The target is the bacterial reactive intermediate deaminase TdcF: MAGDDAVAPGSSPGPVPVEVPSLAKPGGHYSHACTGGGWVFVSGQLPIAPDGTRRVDASFEDQAAQVLANVREALLAAGSGVDRLVQVRVYVDDIANWPAFDGLYRQWVGSSRPARAVIPTGPLHFGLKVEMEATALL

The starting design is a 69-residue minibinder: VSEENLEAFLSMTISERATAVNRAVVEGGVFASEFFKAYDRLRAGDLSDEEKRELAKKIVAKIEEEVLR

The predicted pose of the binder on its target:
Amino acid sequence: MAGDDAVAPGSSPGPVPVEVPSLAKPGGHYSHACTGGGWVFVSGQLPIAPDGTRRVDASFEDQAAQVLANVREALLAAGSGVDRLVQVRVYVDDIANWPAFDGLYRQWVGSSRPARAVIPTGPLHFGLKVEMEATALL
Amino acid sequence: VSEENLEAFLSMTISERATAVNRAVVEGGVFASEFFKAYDRLRAGDLSDEEKRELAKKIVAKIEEEVLR
């Protein structure tokens, strides 16, 4: 009775980089998102506008809003969404900004409650104040 | 909702719409759950023309309210 066993196709089980034309080009040798094994992995998003402008002089709140918007776009481009999030990791240059981030995040994430860490770091690229990476289901 | 703005939004590419939504969120402060739901649903596709138009009306109304003064 071998006929009912499912065998995953071998033709495309490897990682699939995701094009996200609504975001600025990646700043290095990486993709904004990559899918594999039923998962979406979103690279750390910085407060970089779609035109490539680094929002370094923007308030923390505006930088966080840009990061959250970028993560949402990467998830949507991969065929996922914020309602599919499993884990988020947030990197802030100053933990004092945690309450401001959390206020925006609660509205952005809606009713979803993915695993979360918010980690104070040293300086982020270009003096930016926040970065976020995410993992979601397809 | 201005019919001119609605027609412009409906004729946009995916990237152009994403840019407009980015401005509403980042510059306009639009963080309402219903705005995000409308955008996510529009982006997901598989919609009738009427459904697309109704979602676009919701999105454009928020953009007009928060961004275009």

The site is mostly helical. The target offers nonpolar side chains (A65, L68, L76, L104, W108), amides (Q66, N70, Q107) and neighboring opposite charges (R72, E73), while its loops add P21, S22, P50, R55 and G110. The binder faces it with helix 2, helix 3 and the loop between them.

All structures and binding effects here are computed, not measured, and may be mistaken. Every swap is in the binder, and each mutant is built from and compared with the reference, the best design so far.

A18G removes a helix 2 methyl group that grazes target S22 and E73. The model reports greatly impaired binding and cannot place the binder reliably. Such light contacts do not explain so large a loss.

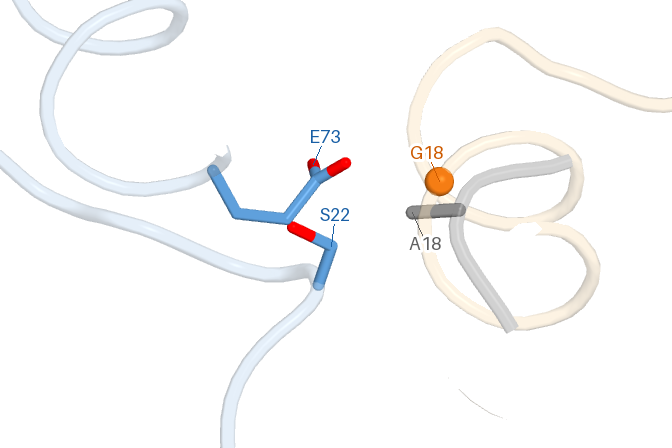
A18G near target S22 and E73, with the old side chain gray, the new one orange and target residues blue. Here and below, any dashes link polar atoms that lie close in one sampled model; the text counts only contacts that most of the models share.

N22M replaces a helix 2 amide that rests against target P50 and hydrogen-bonds to Q66. This sequence is predicted to bind far more loosely, with no dependable pose. Methionine lacks the amide, so the likely cost is that hydrogen bond.

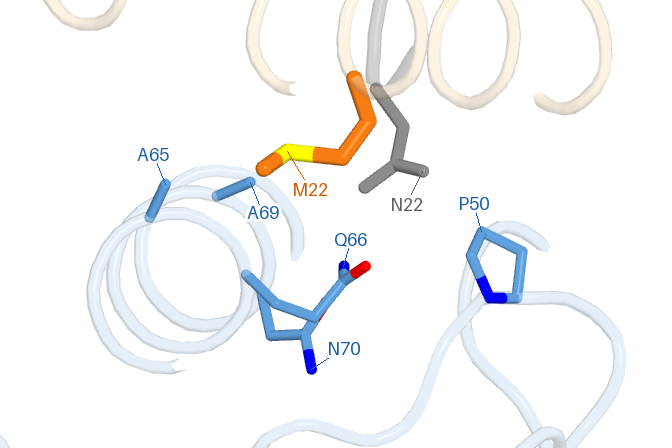
N22M overlaid on the reference pose, near target P50, Q66 and N70.

F36Y adds a hydroxyl to a helix 3 ring lying against target R72 and W108. The binder is now expected to bind far less readily, and its placement becomes uncertain. This spot, beside an indole and an arginine side chain, probably has little tolerance for a polar group.

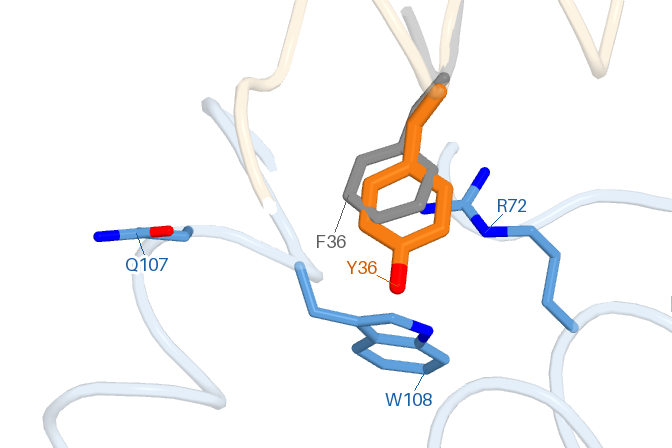
F36Y beside target R72, Q107 and W108.

F31W comes with D40Q. In the binder's loop, F31 nestles among target A65, L68, L104, Q107 and W108, while D40 of helix 3 forms a salt bridge with target R72 and touches L76. Per the model, the pair severely impairs recognition, leaving no clear pose. A bulkier ring, a lost charge or both could be responsible.

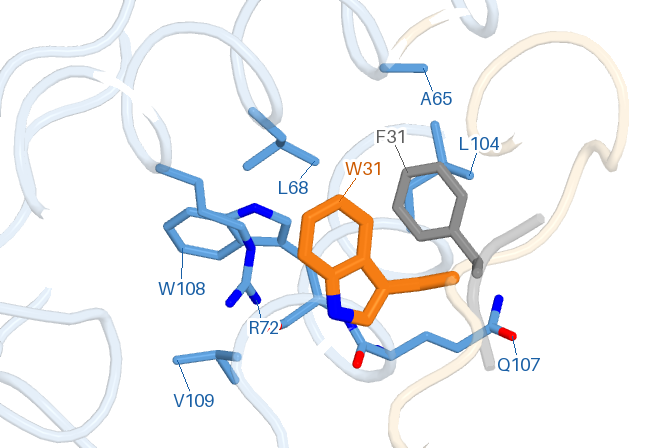
F31W overlaid on the reference pose, among target A65, L68, L104, Q107 and W108.

S33L changes a helix 3 serine that has no lasting contact with the target. The model reports improved binding, and this mutant becomes the reference. Leucine reaches target G110, where the absence of a side chain plausibly leaves backbone for it to cover. Elsewhere, target R55 gains packing from binder V26 and a salt bridge with binder E27.

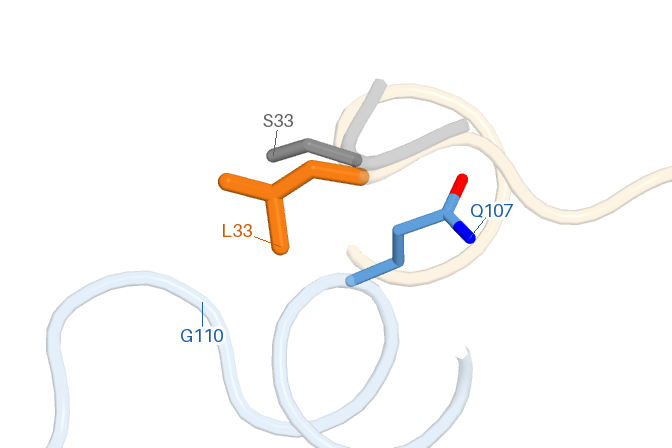
S33L near target Q107 and G110.

F31S, D40N and E66N alter the ring beside target L104 and W108, the partner of target R72, and a helix 4 residue without steady contacts. The sequence is predicted to bind far more loosely and finds no settled position. Losing the ring or the salt bridge seems the likeliest cause, though the swaps cannot be separated.

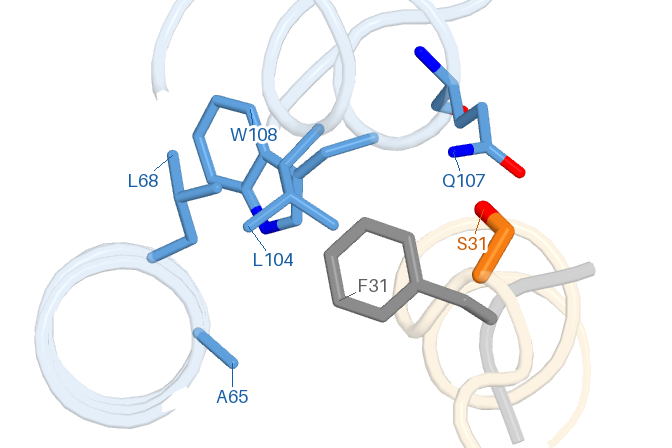
F31S overlaid on the reference pose, near target A65, L104, Q107 and W108.

T19V exchanges a hydroxyl for a methyl on a helix 2 residue that brushes target P50. The binder is now expected to bind less readily. Valine only skims target S22 and P50, and the contacts with target R55 disappear, although these changes need not be the cause.

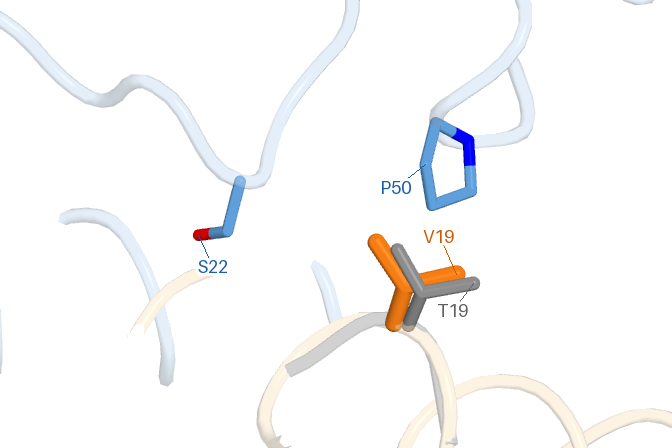
T19V beside target S22 and P50.

A18R and N22K replace the alanine near target S22 and E73 and the asparagine that meets target P50 and Q66. Per the model, recognition suffers greatly, and no reliable pose emerges. Two long, positive side chains may crowd this face of helix 2, which also loses its amide.

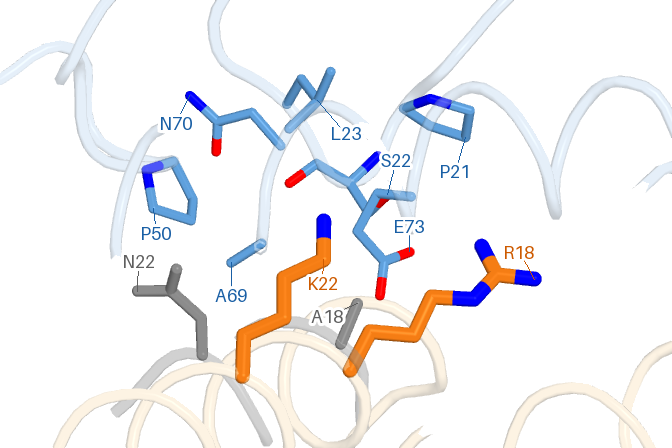
N22K and A18R overlaid on the reference pose, near target S22, P50, N70 and E73.

S15A, A18G and T19V change helix 2 residues that lightly touch the target: S15 at P21 and S22, A18 at S22 and E73, and T19 at P50. The model reports improved binding, so all three join S33L in the reference. Binder A15 now sits against target P21 and V19 against P50, while G18 keeps its glancing contacts. Small nonpolar groups plausibly suit these proline rings.

Notice that A18G and T19V each fare worse as single swaps, and that the target R55 contacts are lost here too. The effect of a swap evidently depends on its context. S15A is never tested alone, so the gain belongs to the combination.

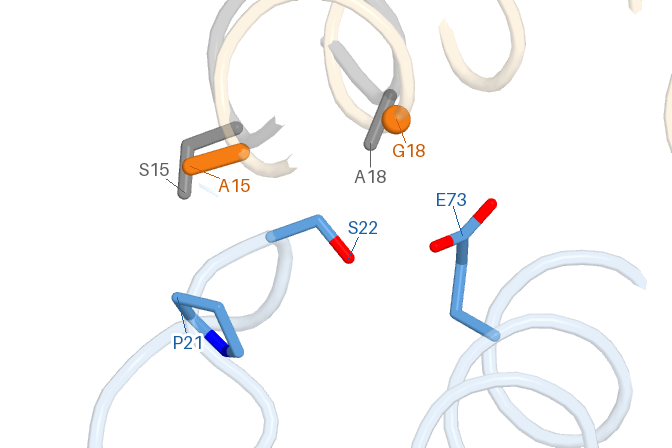
S15A and A18G near target P21, S22 and E73.

F31Y adds a hydroxyl to the loop ring that contacts target A65, L68, L104, Q107 and W108. The sequence is predicted to bind far more loosely. Tyrosine keeps A65, L104 and Q107 but loses L68 and W108, suggesting that the hydroxyl stops the ring from seating fully in this largely nonpolar pocket.

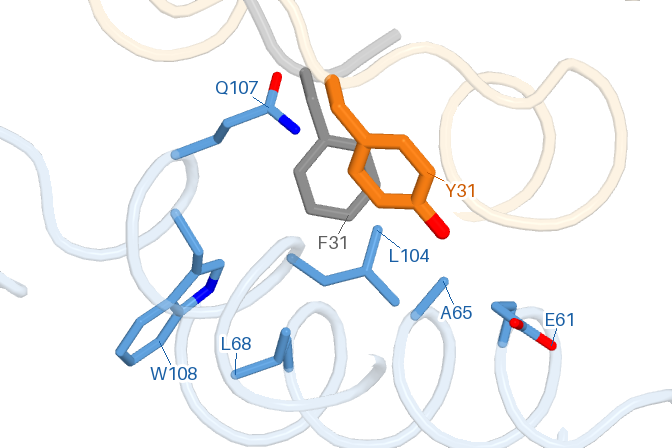
F31Y among target A65, L68, L104, Q107 and W108.

V19T, N22G and F36Q come together. In the reference, V19 and N22 both lean on target P50, N22 hydrogen-bonds to target Q66 and N70, and F36 meets target R72 and W108. The binder is now expected to bind far less readily and cannot be placed with confidence. Giving up nonpolar packing and hydrogen bonds together probably weakens the hold of both helices.

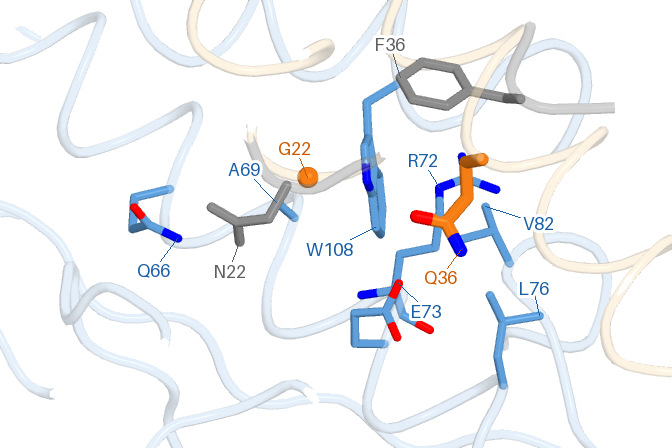
F36Q and N22G overlaid on the reference pose, near target Q66, R72 and W108.

F36D puts a carboxylate in place of the ring against target R72 and W108. Per the model, it severely impairs recognition, and the pose is unresolved. Although aspartate could in principle pair with arginine, this result and F36Y suggest that the position needs a nonpolar ring.

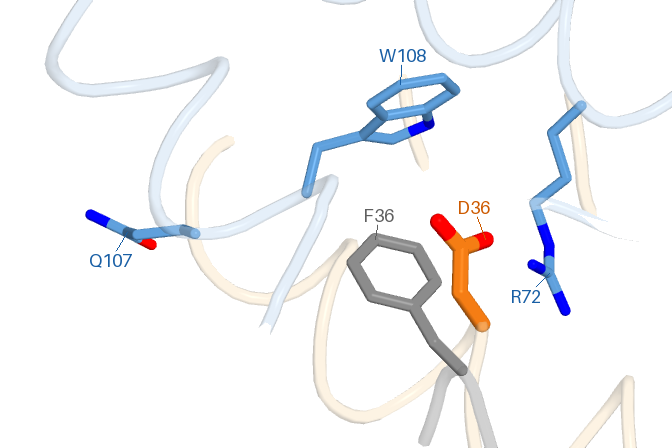
F36D beside target R72, Q107 and W108.

F31W and F36Y enlarge both binder rings that touch target W108. The model reports greatly impaired binding, without a trustworthy pose. F36Y is already damaging alone, so this mutant says little about tryptophan at position 31.

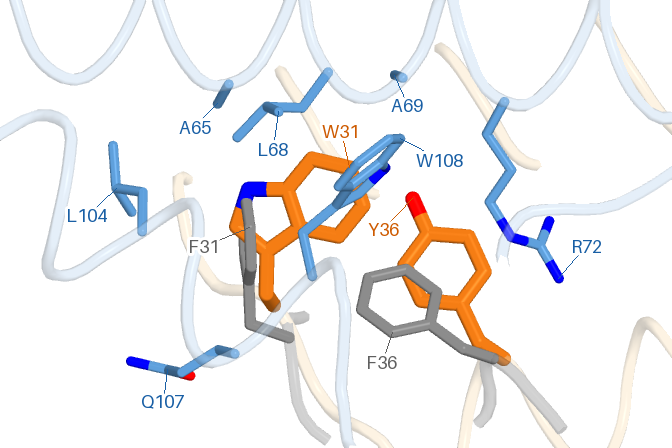
F31W and F36Y near target L68, R72, L104 and W108.

I14N in helix 2 and K57E in helix 4 change residues with no persistent target contact. The sequence is predicted to bind more tightly, and both swaps enter the reference. Neither new residue engages the target, so contacts do not explain the gain. An effect on the binder's own fold or charge is possible.

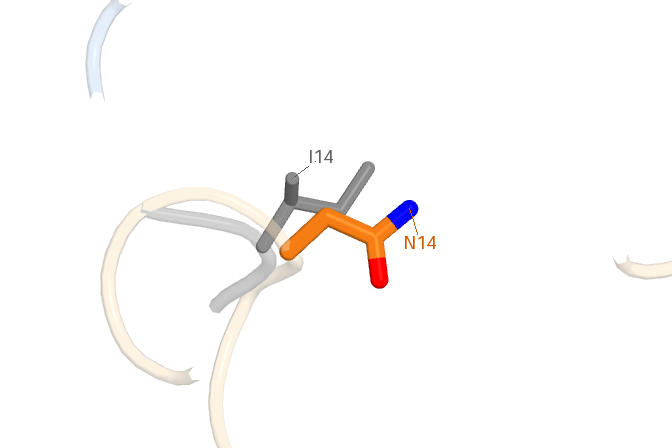
I14N, with no target residue close enough to be drawn.

V26F enlarges a helix 2 valine that rests on target Q66. The binder is now expected to bind far less readily. Phenylalanine leaves Q66 and lies against target R55, probably because the ring cannot fit where valine sits.

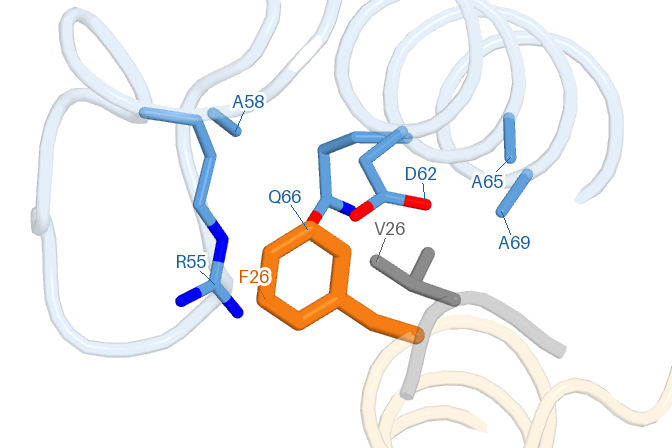
V26F near target R55, D62, A65 and Q66.

N22L, D40F and R43Q replace the amide bonded to target Q66 and N70 and the helix 3 charges that pair with target R72 and E73 while touching L76. Per the model, recognition is severely impaired, with no convincing pose. The loss of these polar pairings is the likely reason, though no single swap can be blamed.

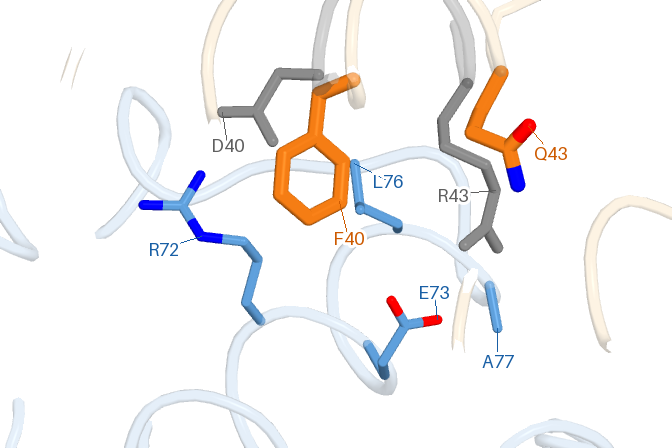
D40F and R43Q overlaid on the reference pose, near target R72, E73 and L76.

The best design carries I14N, S15A, A18G, T19V, S33L and K57E, has a confidently modelled interface, and is predicted to bind far better than the start: VSEENLEAFLSMTNAERGVAVNRAVVEGGVFALEFFKAYDRLRAGDLSDEEKRELAEKIVAKIEEEVLR

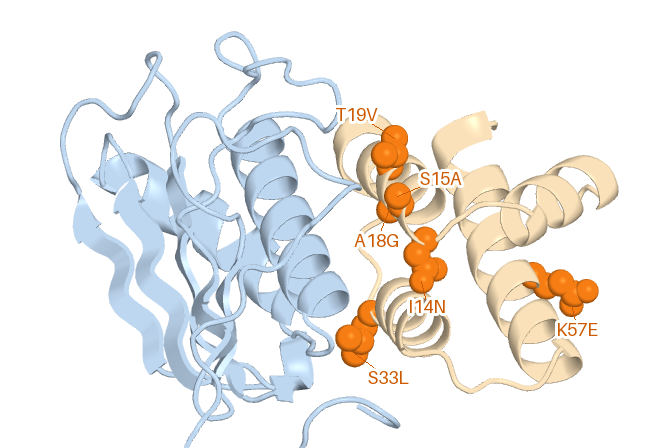
The final complex, with the target pale blue, the binder pale orange and side chains that differ from the start as orange spheres.

For this target, the predictions favor phenylalanine at binder positions 31 and 36, both against target W108. On helix 2 they favor asparagine at 22, hydrogen-bonded to target Q66 and N70, and a compact valine at 26. On helix 3, the best design keeps D40 and R43 opposite target R72 and E73, with binder Y39 hydrogen-bonded to E73 and all three against target L76, though none of these is tested alone.

Around this core, the predictions favor leucine at 33 over target G110, and A15, G18 and V19 as a set along the target loops bearing P21 and P50. Binder N14 and E57 help as a pair without steady contact. The changes to avoid are polar groups at 31 or 36, even a tyrosine hydroxyl, a bulky ring at 26, loss of the amide at 22 and, less certainly, removal of the charges at 40 and 43.